# Fitting a nanobody to a helix and a strand of a UPF0102 protein

The target is the UPF0102 protein HKBW3S34_00748 from Candidatus Hakubella thermalkaliphila. Its site consists of a helix, a neighbouring strand and the loop leading into that strand.

Target sequence: MDMALSKGARGELLARQFLAQNGYTIIHTNYRCKIGEIDIIALRGETLSFVEVRSRYSSTVCHPLESVDWIKQWKIKRIAELFLSRNGKYGHLKVRFDIVTILQEGQRRTLQHIPDAFR

Starting nanobody (VHH): DVQLVESGGGLVQPGGSLRLSCAASGRTSSINTMGWFRQAPGKAREFVVAITWGGFTLDAVSLEGRFTISRDNAKNTVYLQINSLRPEDTAVYYCASATRGGNRITDDESVYDYWGQGTLVTVSS

Predicted complex (target, then binder):
Amino acid sequence: MDMALSKGARGELLARQFLAQNGYTIIHTNYRCKIGEIDIIALRGETLSFVEVRSRYSSTVCHPLESVDWIKQWKIKRIAELFLSRNGKYGHLKVRFDIVTILQEGQRRTLQHIPDAFR
Amino acid sequence: DVQLVESGGGLVQPGGSLRLSCAASGRTSSINTMGWFRQAPGKAREFVVAITWGGFTLDAVSLEGRFTISRDNAKNTVYLQINSLRPEDTAVYYCASATRGGNRITDDESVYDYWGQGTLVTVSS
Repeated sequence: MDMALSKGARGELLARQFLAQNGYTIIHTNYRCKIGEIDIIALRGETLSFVEVRSRYSSTVCHPLESVDWIKQWKIKRIAELFLSRNGKYGHLKVRFDIVTILQEGQRRTLQHIPDAFR
Repeated sequence: DVQLVESGGGLVQPGGSLRLSCAASGRTSSINTMGWFRQAPGKAREFVVAITWGGFTLDAVSLEGRFTISRDNAKNTVYLQINSLRPEDTAVYYCASATRGGNRITDDESVYDYWGQGTLVTVSS
């Protein structure tokens, strides 16, 4: 167990590994600016995905929320626009906003990738 | 009503490879996830690997990536490629399927609704 990682950082690591295992190239993790942060920016084929990670590490049976509130959606879109303005080589790609949900309870893992979760 | 039939088990040498098959029949359009579990003598059944309809996979971290799942949707069949076989891989390998969960993938065996009867893999020295 990596005692240096927070529960949120562990969730982001699992999400990154899950996406990479499934053919995504990880462009950035924790892309930060004054507006906020995008958890994962990933590429597969002609689609650039800006990914929000939602995780739960308790003994509860509740799954992580599969939606993102409108304020967070607005921030993610603004950060994505900034990223694209600074990285013109991705300008031709289809842009997508995704959620990865993770429930970890002991040794059990339940993961879900929700492509195109908001626009 | 889904029926699952495993095949491809047998005796192999350490370091060798083996490919298992699991053919699904019945109401196969209801299947969202298929996976492989195994049970060694005297041990609890454990998760090996699973794949969703959409092709996303989840593998057991402890198996070090030696187990690869693939699928042929036209044949309603999943395959388990087992490489670098070790004596501790000796077990009955079970195919399982889950009919709900959408794009969710899990190593929790209680979620899997249908199970095959298993195929024995023996790794000898």

The target's helix presents Phe18, Gln21 and Asn22, while its strand includes Arg108 through His113. The binder meets them with CDR2 and CDR3. Numbering is sequential along each chain, with no antibody scheme.

Every structure and binding effect here is computed, not measured. Each variant mutates the reference, meaning the best binder so far, and its mutations carry forward only if it becomes the new reference.

## CDR2 and CDR3 across the site

Q: Would you expect T52D, in CDR2, to destabilise the complex?

A: Yes, the complex is predicted to be greatly destabilised. Binder Thr52 has no consistent target contact, yet with Asp the nanobody cannot be placed reliably. The contacts do not explain this.

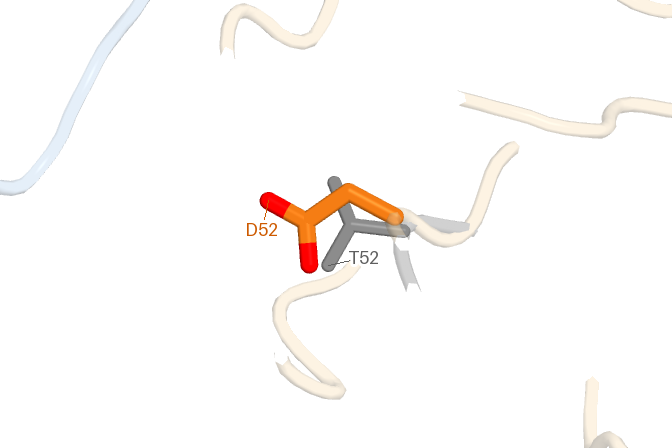
T52D, with the old side chain gray and the new one orange; target residues, blue in close-ups, are too distant to appear here. These views use one predicted model apiece and draw its polar contacts as dashes; only those that persist from model to model count as bonds in the text.

Q: Is the combination F56E, D59F and R104E harmful or helpful to the complex?

A: Helpful, by prediction, and it becomes the reference. Binder Phe56 rests against target Asn22; Glu56 keeps that contact, adds Phe18 and hydrogen-bonds to His113. Binder Phe59 retains the backbone hydrogen bond to target Arg109 and adds packing on Gln21. Binder position 104 gives up a salt bridge with target Glu66 and contact with Thr110, keeping Gln112. This variant alone cannot divide the credit.

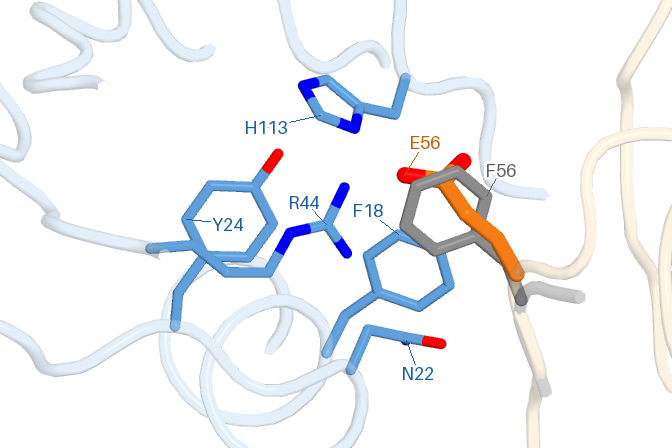
F56E among target Phe18, Asn22, Tyr24, Arg44 and His113.

Q: Give me a call on F59L, I105L and D107T together: keep, cut, or indifferent?

A: Cut; predicted binding worsens sharply, and no dependable pose emerges. In the reference, binder Phe59 lies against target Gln21, binder Ile105 against target Phe18 and Leu111, and binder Asp107 pairs its charge with target Arg109. Two hydrophobic shapes change and a charge disappears, so any of them could be responsible.

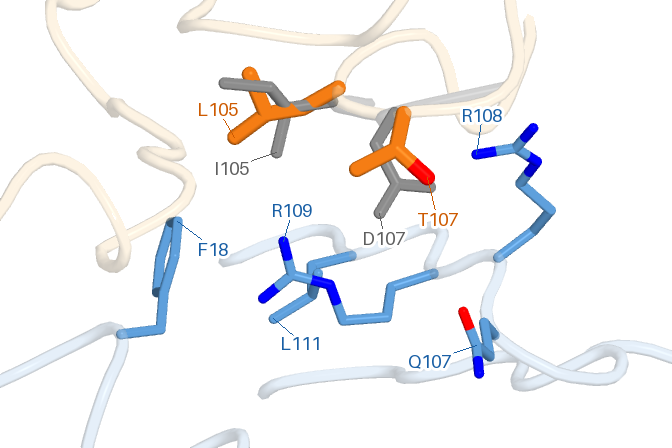
D107T and I105L overlaid on the reference pose, near target Phe18, Arg108, Arg109 and Leu111.

Q: Assess whether D107S alone damages binding.

A: It does; modelled binding suffers badly, leaving the pose uncertain. Binder Asp107 touches target Arg108 and Arg109, forming hydrogen bonds and a salt bridge with the latter. Serine can hydrogen-bond but is neutral, which suggests that this reference leans on the charge pair.

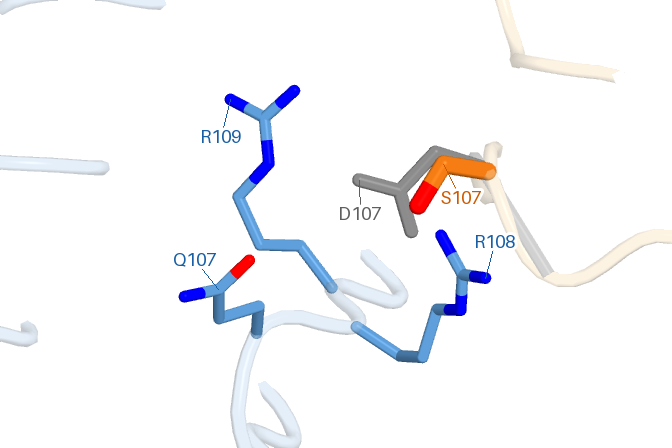
D107S overlaid on the reference pose, beside target Gln107, Arg108 and Arg109.

## Where the helix meets the strand

Q: Would the E56F variant be a stronger or a weaker candidate?

A: Much weaker, the prediction suggests, with no trustworthy placement. Restoring phenylalanine removes the group that hydrogen-bonds to target His113. With the rest of this reference held fixed, binder Glu56 matters, perhaps because that bond helps orient CDR2.

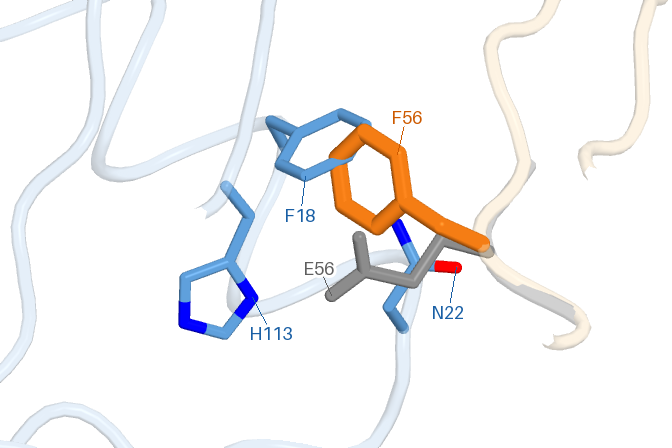
E56F on the reference pose, with target Phe18, Asn22 and His113.

Q: Would you expect E56Y, I105N and D107T to destabilise the complex?

A: Yes, severe destabilisation is predicted, and the pose is unresolved. The binder loses the carboxylates facing target His113 and Arg109, while a polar amide replaces the isoleucine lying on target Phe18 and Leu111. Each is a plausible cost, but none is isolated.

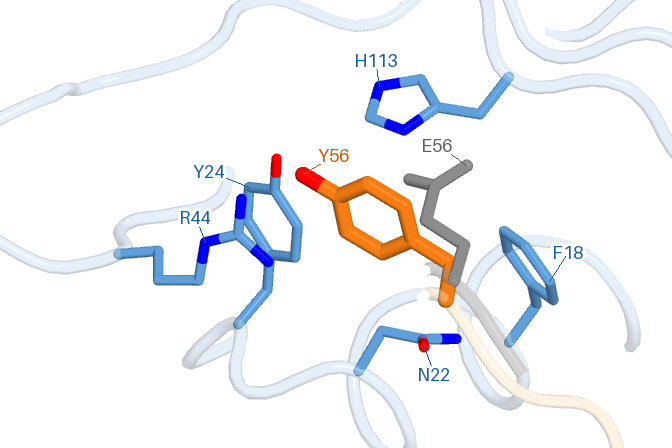
E56Y on the reference pose, near target Phe18, Asn22, Tyr24 and His113.

Q: Is L58T harmful or helpful to the complex?

A: Very harmful, as computed, with no reliable bound arrangement. Binder Leu58 packs against target Arg109 and Leu111. Threonine is shorter and more polar, so it probably covers that surface poorly; even arginine has a hydrocarbon stem that suits a leucine neighbour.

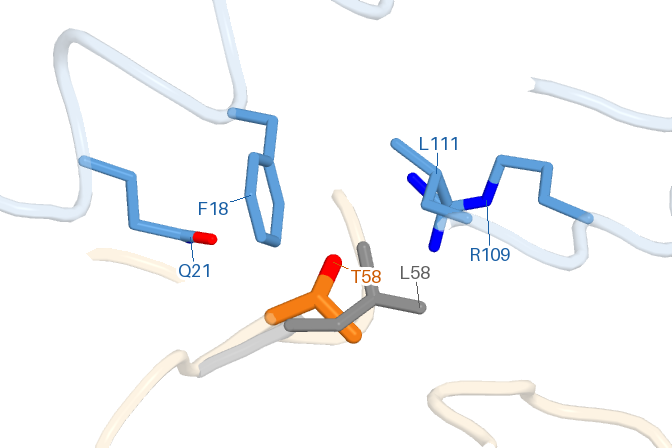
L58T on the reference pose, with target Phe18, Gln21, Arg109 and Leu111.

## Along the strand and back to the helix

Q: What is your call on F59L, T106F and D108N: keep, cut, or indifferent?

A: Cut; expected binding falls steeply, and no clear pose remains. Besides altering binder Phe59, this removes the charge of binder Asp108 beside target Arg108. It also replaces binder Thr106, which hydrogen-bonds to target Thr110 and the Arg109 backbone. A phenyl ring cannot supply those bonds, though the blame may be shared.

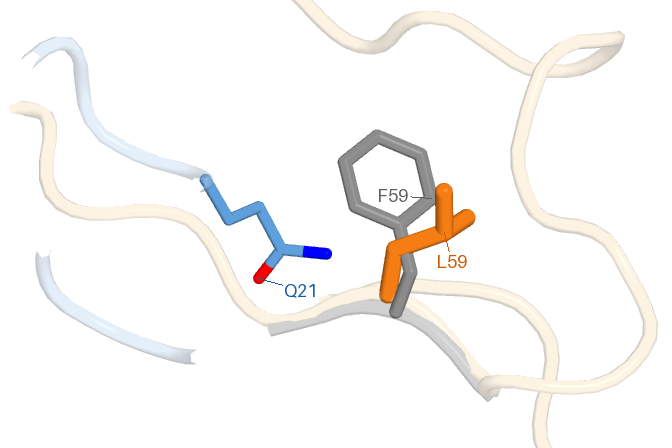
F59L on the reference pose, next to target Gln21.

Q: Assess whether G102R, in CDR3, damages binding.

A: It doesn't; predicted binding improves, making this the reference. Binder Gly102 has no lasting contact, whereas Arg102 hydrogen-bonds through its backbone to target Gln112. Since the bond does not use the charged group, the gain may come from restraining a flexible loop.

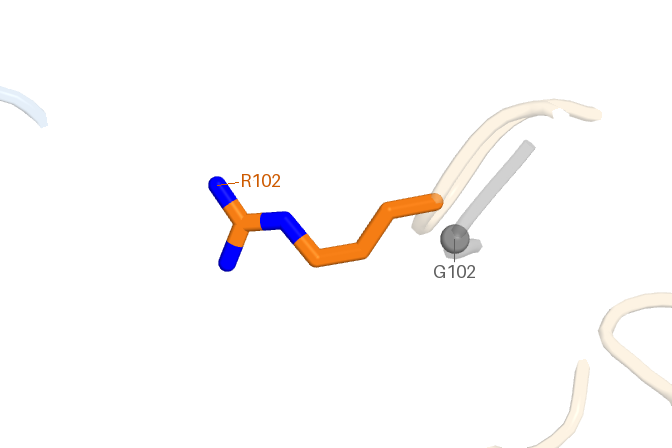
G102R, with no target residue near enough to draw.

Q: Would E56L make a stronger or a weaker candidate?

A: Weaker, according to the prediction. Binder Leu56 keeps target Phe18 but loses glutamate's contacts with Asn22 and His113, including the hydrogen bond. Binder Leu58 also leaves target Arg109, and binder Arg102 loses its bond to target Gln112. Hydrophobicity alone seems a poor substitute for that polar contact.

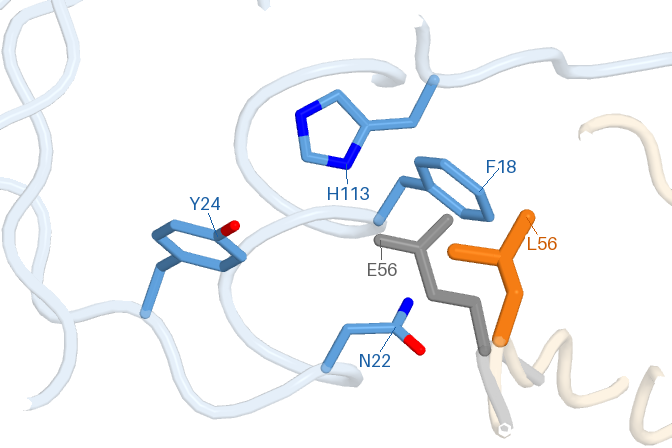
E56L among target Phe18, Asn22, Tyr24 and His113.

Q: Would you expect E56F, T106S and D107S together to destabilise the complex?

A: No, the complex is predicted to be stabilised, and this becomes the reference. The pose shifts: binder position 56 leaves target Asn22 and His113, and its new ring lies against Leu14, Gln17, Phe18, Gln21 and Leu111. Binder Ser106 holds target Thr110 but loses the bond to the Arg109 backbone. Binder Ser107 keeps its bonds to that backbone, without aspartate's salt bridge or packing.

Elsewhere, binder Thr52 gains a hydrogen bond to target Gln21, while target Arg109 gains packing from binder Val61 and a salt bridge from binder Glu64. Binder Thr57 releases target Asn22, and binder Leu58 releases target Leu111. E56F and D107S each fare badly alone in an earlier reference lacking Arg102, so their value apparently depends on their company and the pose.

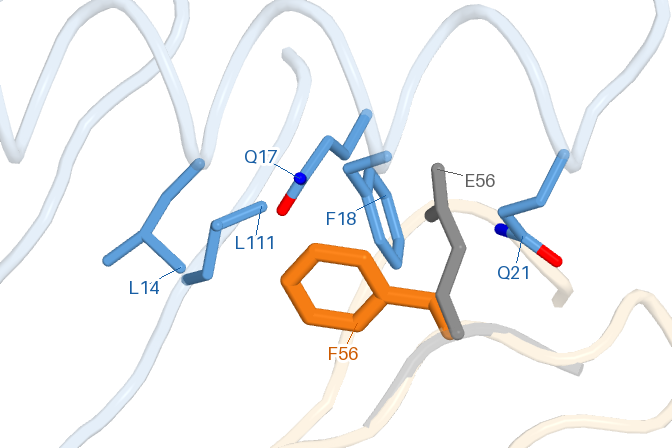
E56F, with the old binder laid onto the new pose, against target Leu14, Gln17, Phe18, Gln21 and Leu111.

## Around target Thr110 and Gln21

Q: Is E104L harmful or helpful to the complex?

A: Harmful, in the prediction. Binder Glu104 touches target Thr110, whereas Leu104 touches Gln112. Binder Ile105 gains packing on target Leu111, but CDR2 loosens: binder Thr52, Phe56 and Phe59 lose interactions with target Gln21, Leu14 and Arg109, respectively. In this setting, those losses may outweigh the local gain.

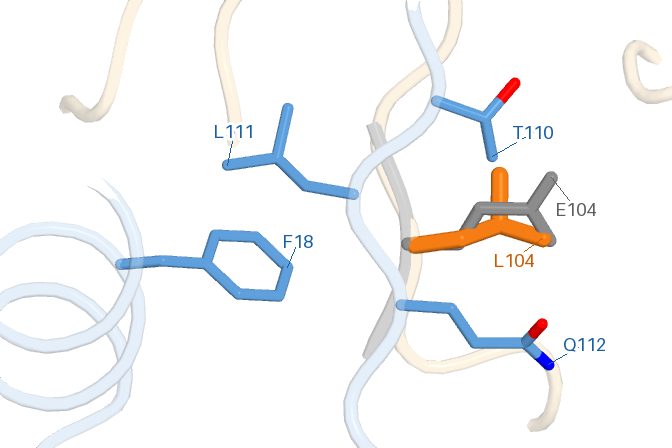
E104L beside target Phe18, Thr110, Leu111 and Gln112.

Q: Give me a call on G54N, L58D and R102A: keep, cut, or indifferent?

A: Cut; computed binding is far worse, without a credible pose. Binder Gly54 only grazes target Gln21, binder Leu58 rests on target Arg109, and the backbone of binder Arg102 now bonds to target Asn22. Losing leucine's packing would fit the L58T result, even with an acid offered to the arginine, but the other mutations may contribute.

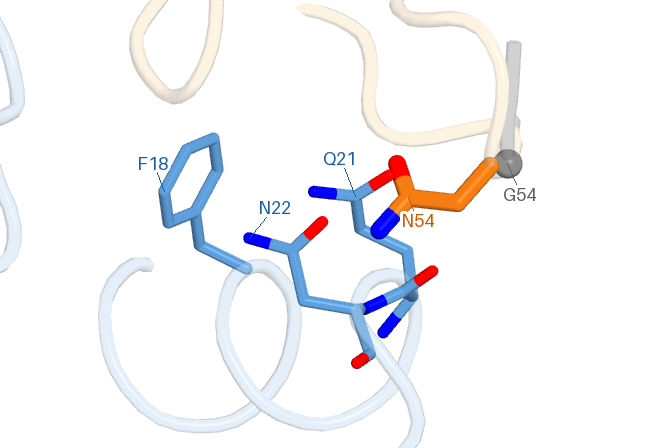
G54N on the reference pose, near target Phe18, Gln21 and Asn22.

Q: Assess whether G55D with S106D damages binding.

A: It does; predicted binding suffers greatly. Binder Asp55 loses glycine's faint touch on target Gln21. Binder Asp106 retains target Thr110 and adds a salt bridge to Arg108, while binder Ser107 gains packing on target Arg109. These contacts do not explain the loss. Restricting the glycine's backbone or stripping water from new charges might.

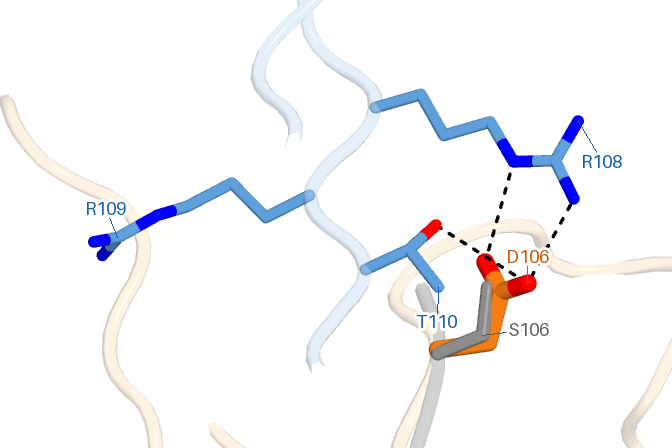
S106D beside target Arg108, Arg109 and Thr110.

Q: Would E104L with S106T be a stronger or a weaker candidate?

A: Stronger, as modelled, and it becomes the reference. Binder Leu104 again trades target Thr110 for Gln112. Binder Thr106 keeps serine's contacts with target Thr110 and restores the hydrogen bond to the Arg109 backbone. Because E104L alone is worse on this same reference, S106T makes the difference, perhaps because its methyl group helps orient the hydroxyl.

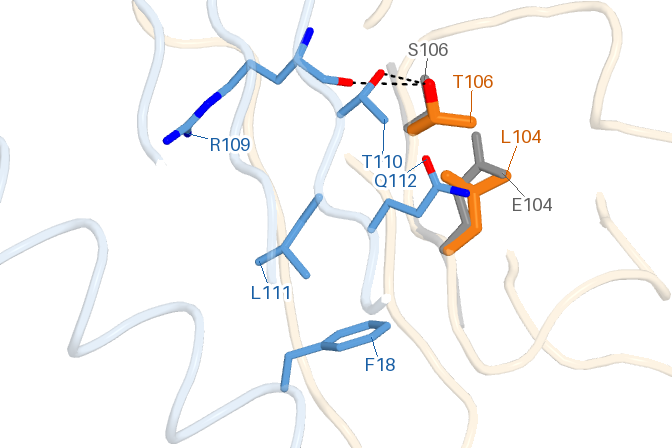
E104L and S106T with target Phe18 and Arg109 through Gln112.

Q: Would you expect F56S to destabilise the complex?

A: Yes, the predicted destabilisation is large. Of the broad target patch under the ring, binder Ser56 reaches only Phe18. Binder Thr52 also loses target Gln21, and binder Val61 loses target Gln104. A new salt bridge between binder Asp108 and target Arg108 apparently cannot replace the missing packing.

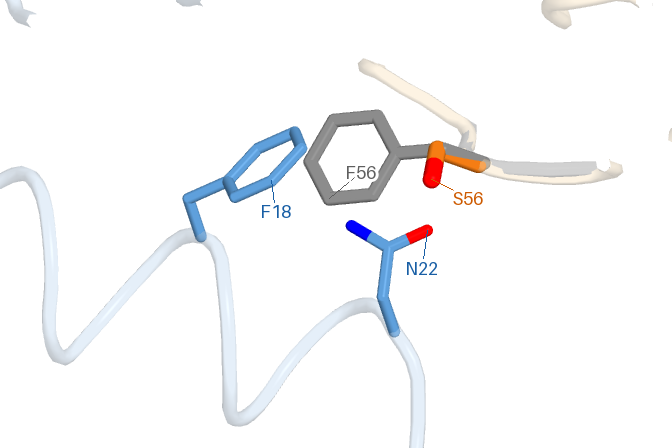
F56S, with the old binder laid onto the new pose, near target Phe18 and Asn22.

## The whole interface

The best design is the reference reached with E104L and S106T, predicted to bind far better than the start. Its net mutations are D59F, G102R, R104L and D107S; binder Phe56 and Thr106 are back to their starting identities.

Final nanobody: DVQLVESGGGLVQPGGSLRLSCAASGRTSSINTMGWFRQAPGKAREFVVAITWGGFTLFAVSLEGRFTISRDNAKNTVYLQINSLRPEDTAVYYCASATRGRNLITSDESVYDYWGQGTLVTVSS

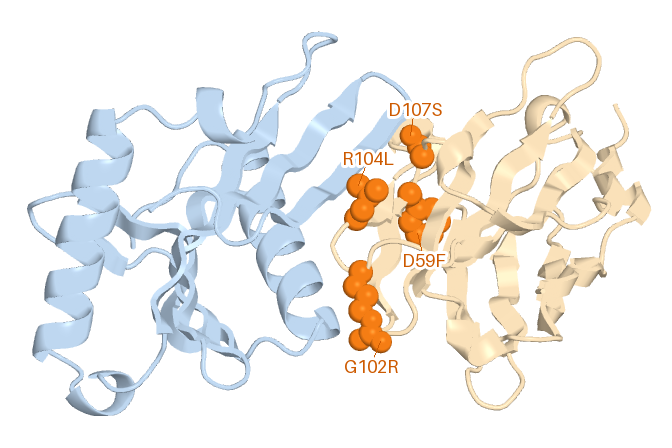
The final complex, with the target pale blue, the binder pale orange and side chains that differ from the start as orange spheres.

What does this target want from a binder? In the final pose, the predictions favor an aromatic ring at binder position 56, spanning the target's helix and Leu111. Glutamate suits that position in the earlier pose, where it reaches target His113. They also favor binder Thr52 bonding to target Gln21, and hydrophobic binder Leu58 against target Arg109.

Along the strand, they favor backbone pairing of binder Asn103, Ile105 and Ser107 with target His113, Leu111 and Arg109, respectively. Binder Ile105 also supplies hydrophobic packing on target Phe18, and binder Thr106 offers a small hydroxyl side chain to target Thr110 and the Arg109 backbone. In the binder, arginine is favored over glycine at 102, and Leu104 only alongside Thr106.

The predictions argue against aspartate at binder position 52, small or aliphatic replacements at 56, polar ones at 58, and paired aspartates at 55 and 106. Although the target's strand carries arginines, an added salt bridge is no assurance of better predicted binding. The favored design holds helix packing and strand hydrogen bonds at the same time.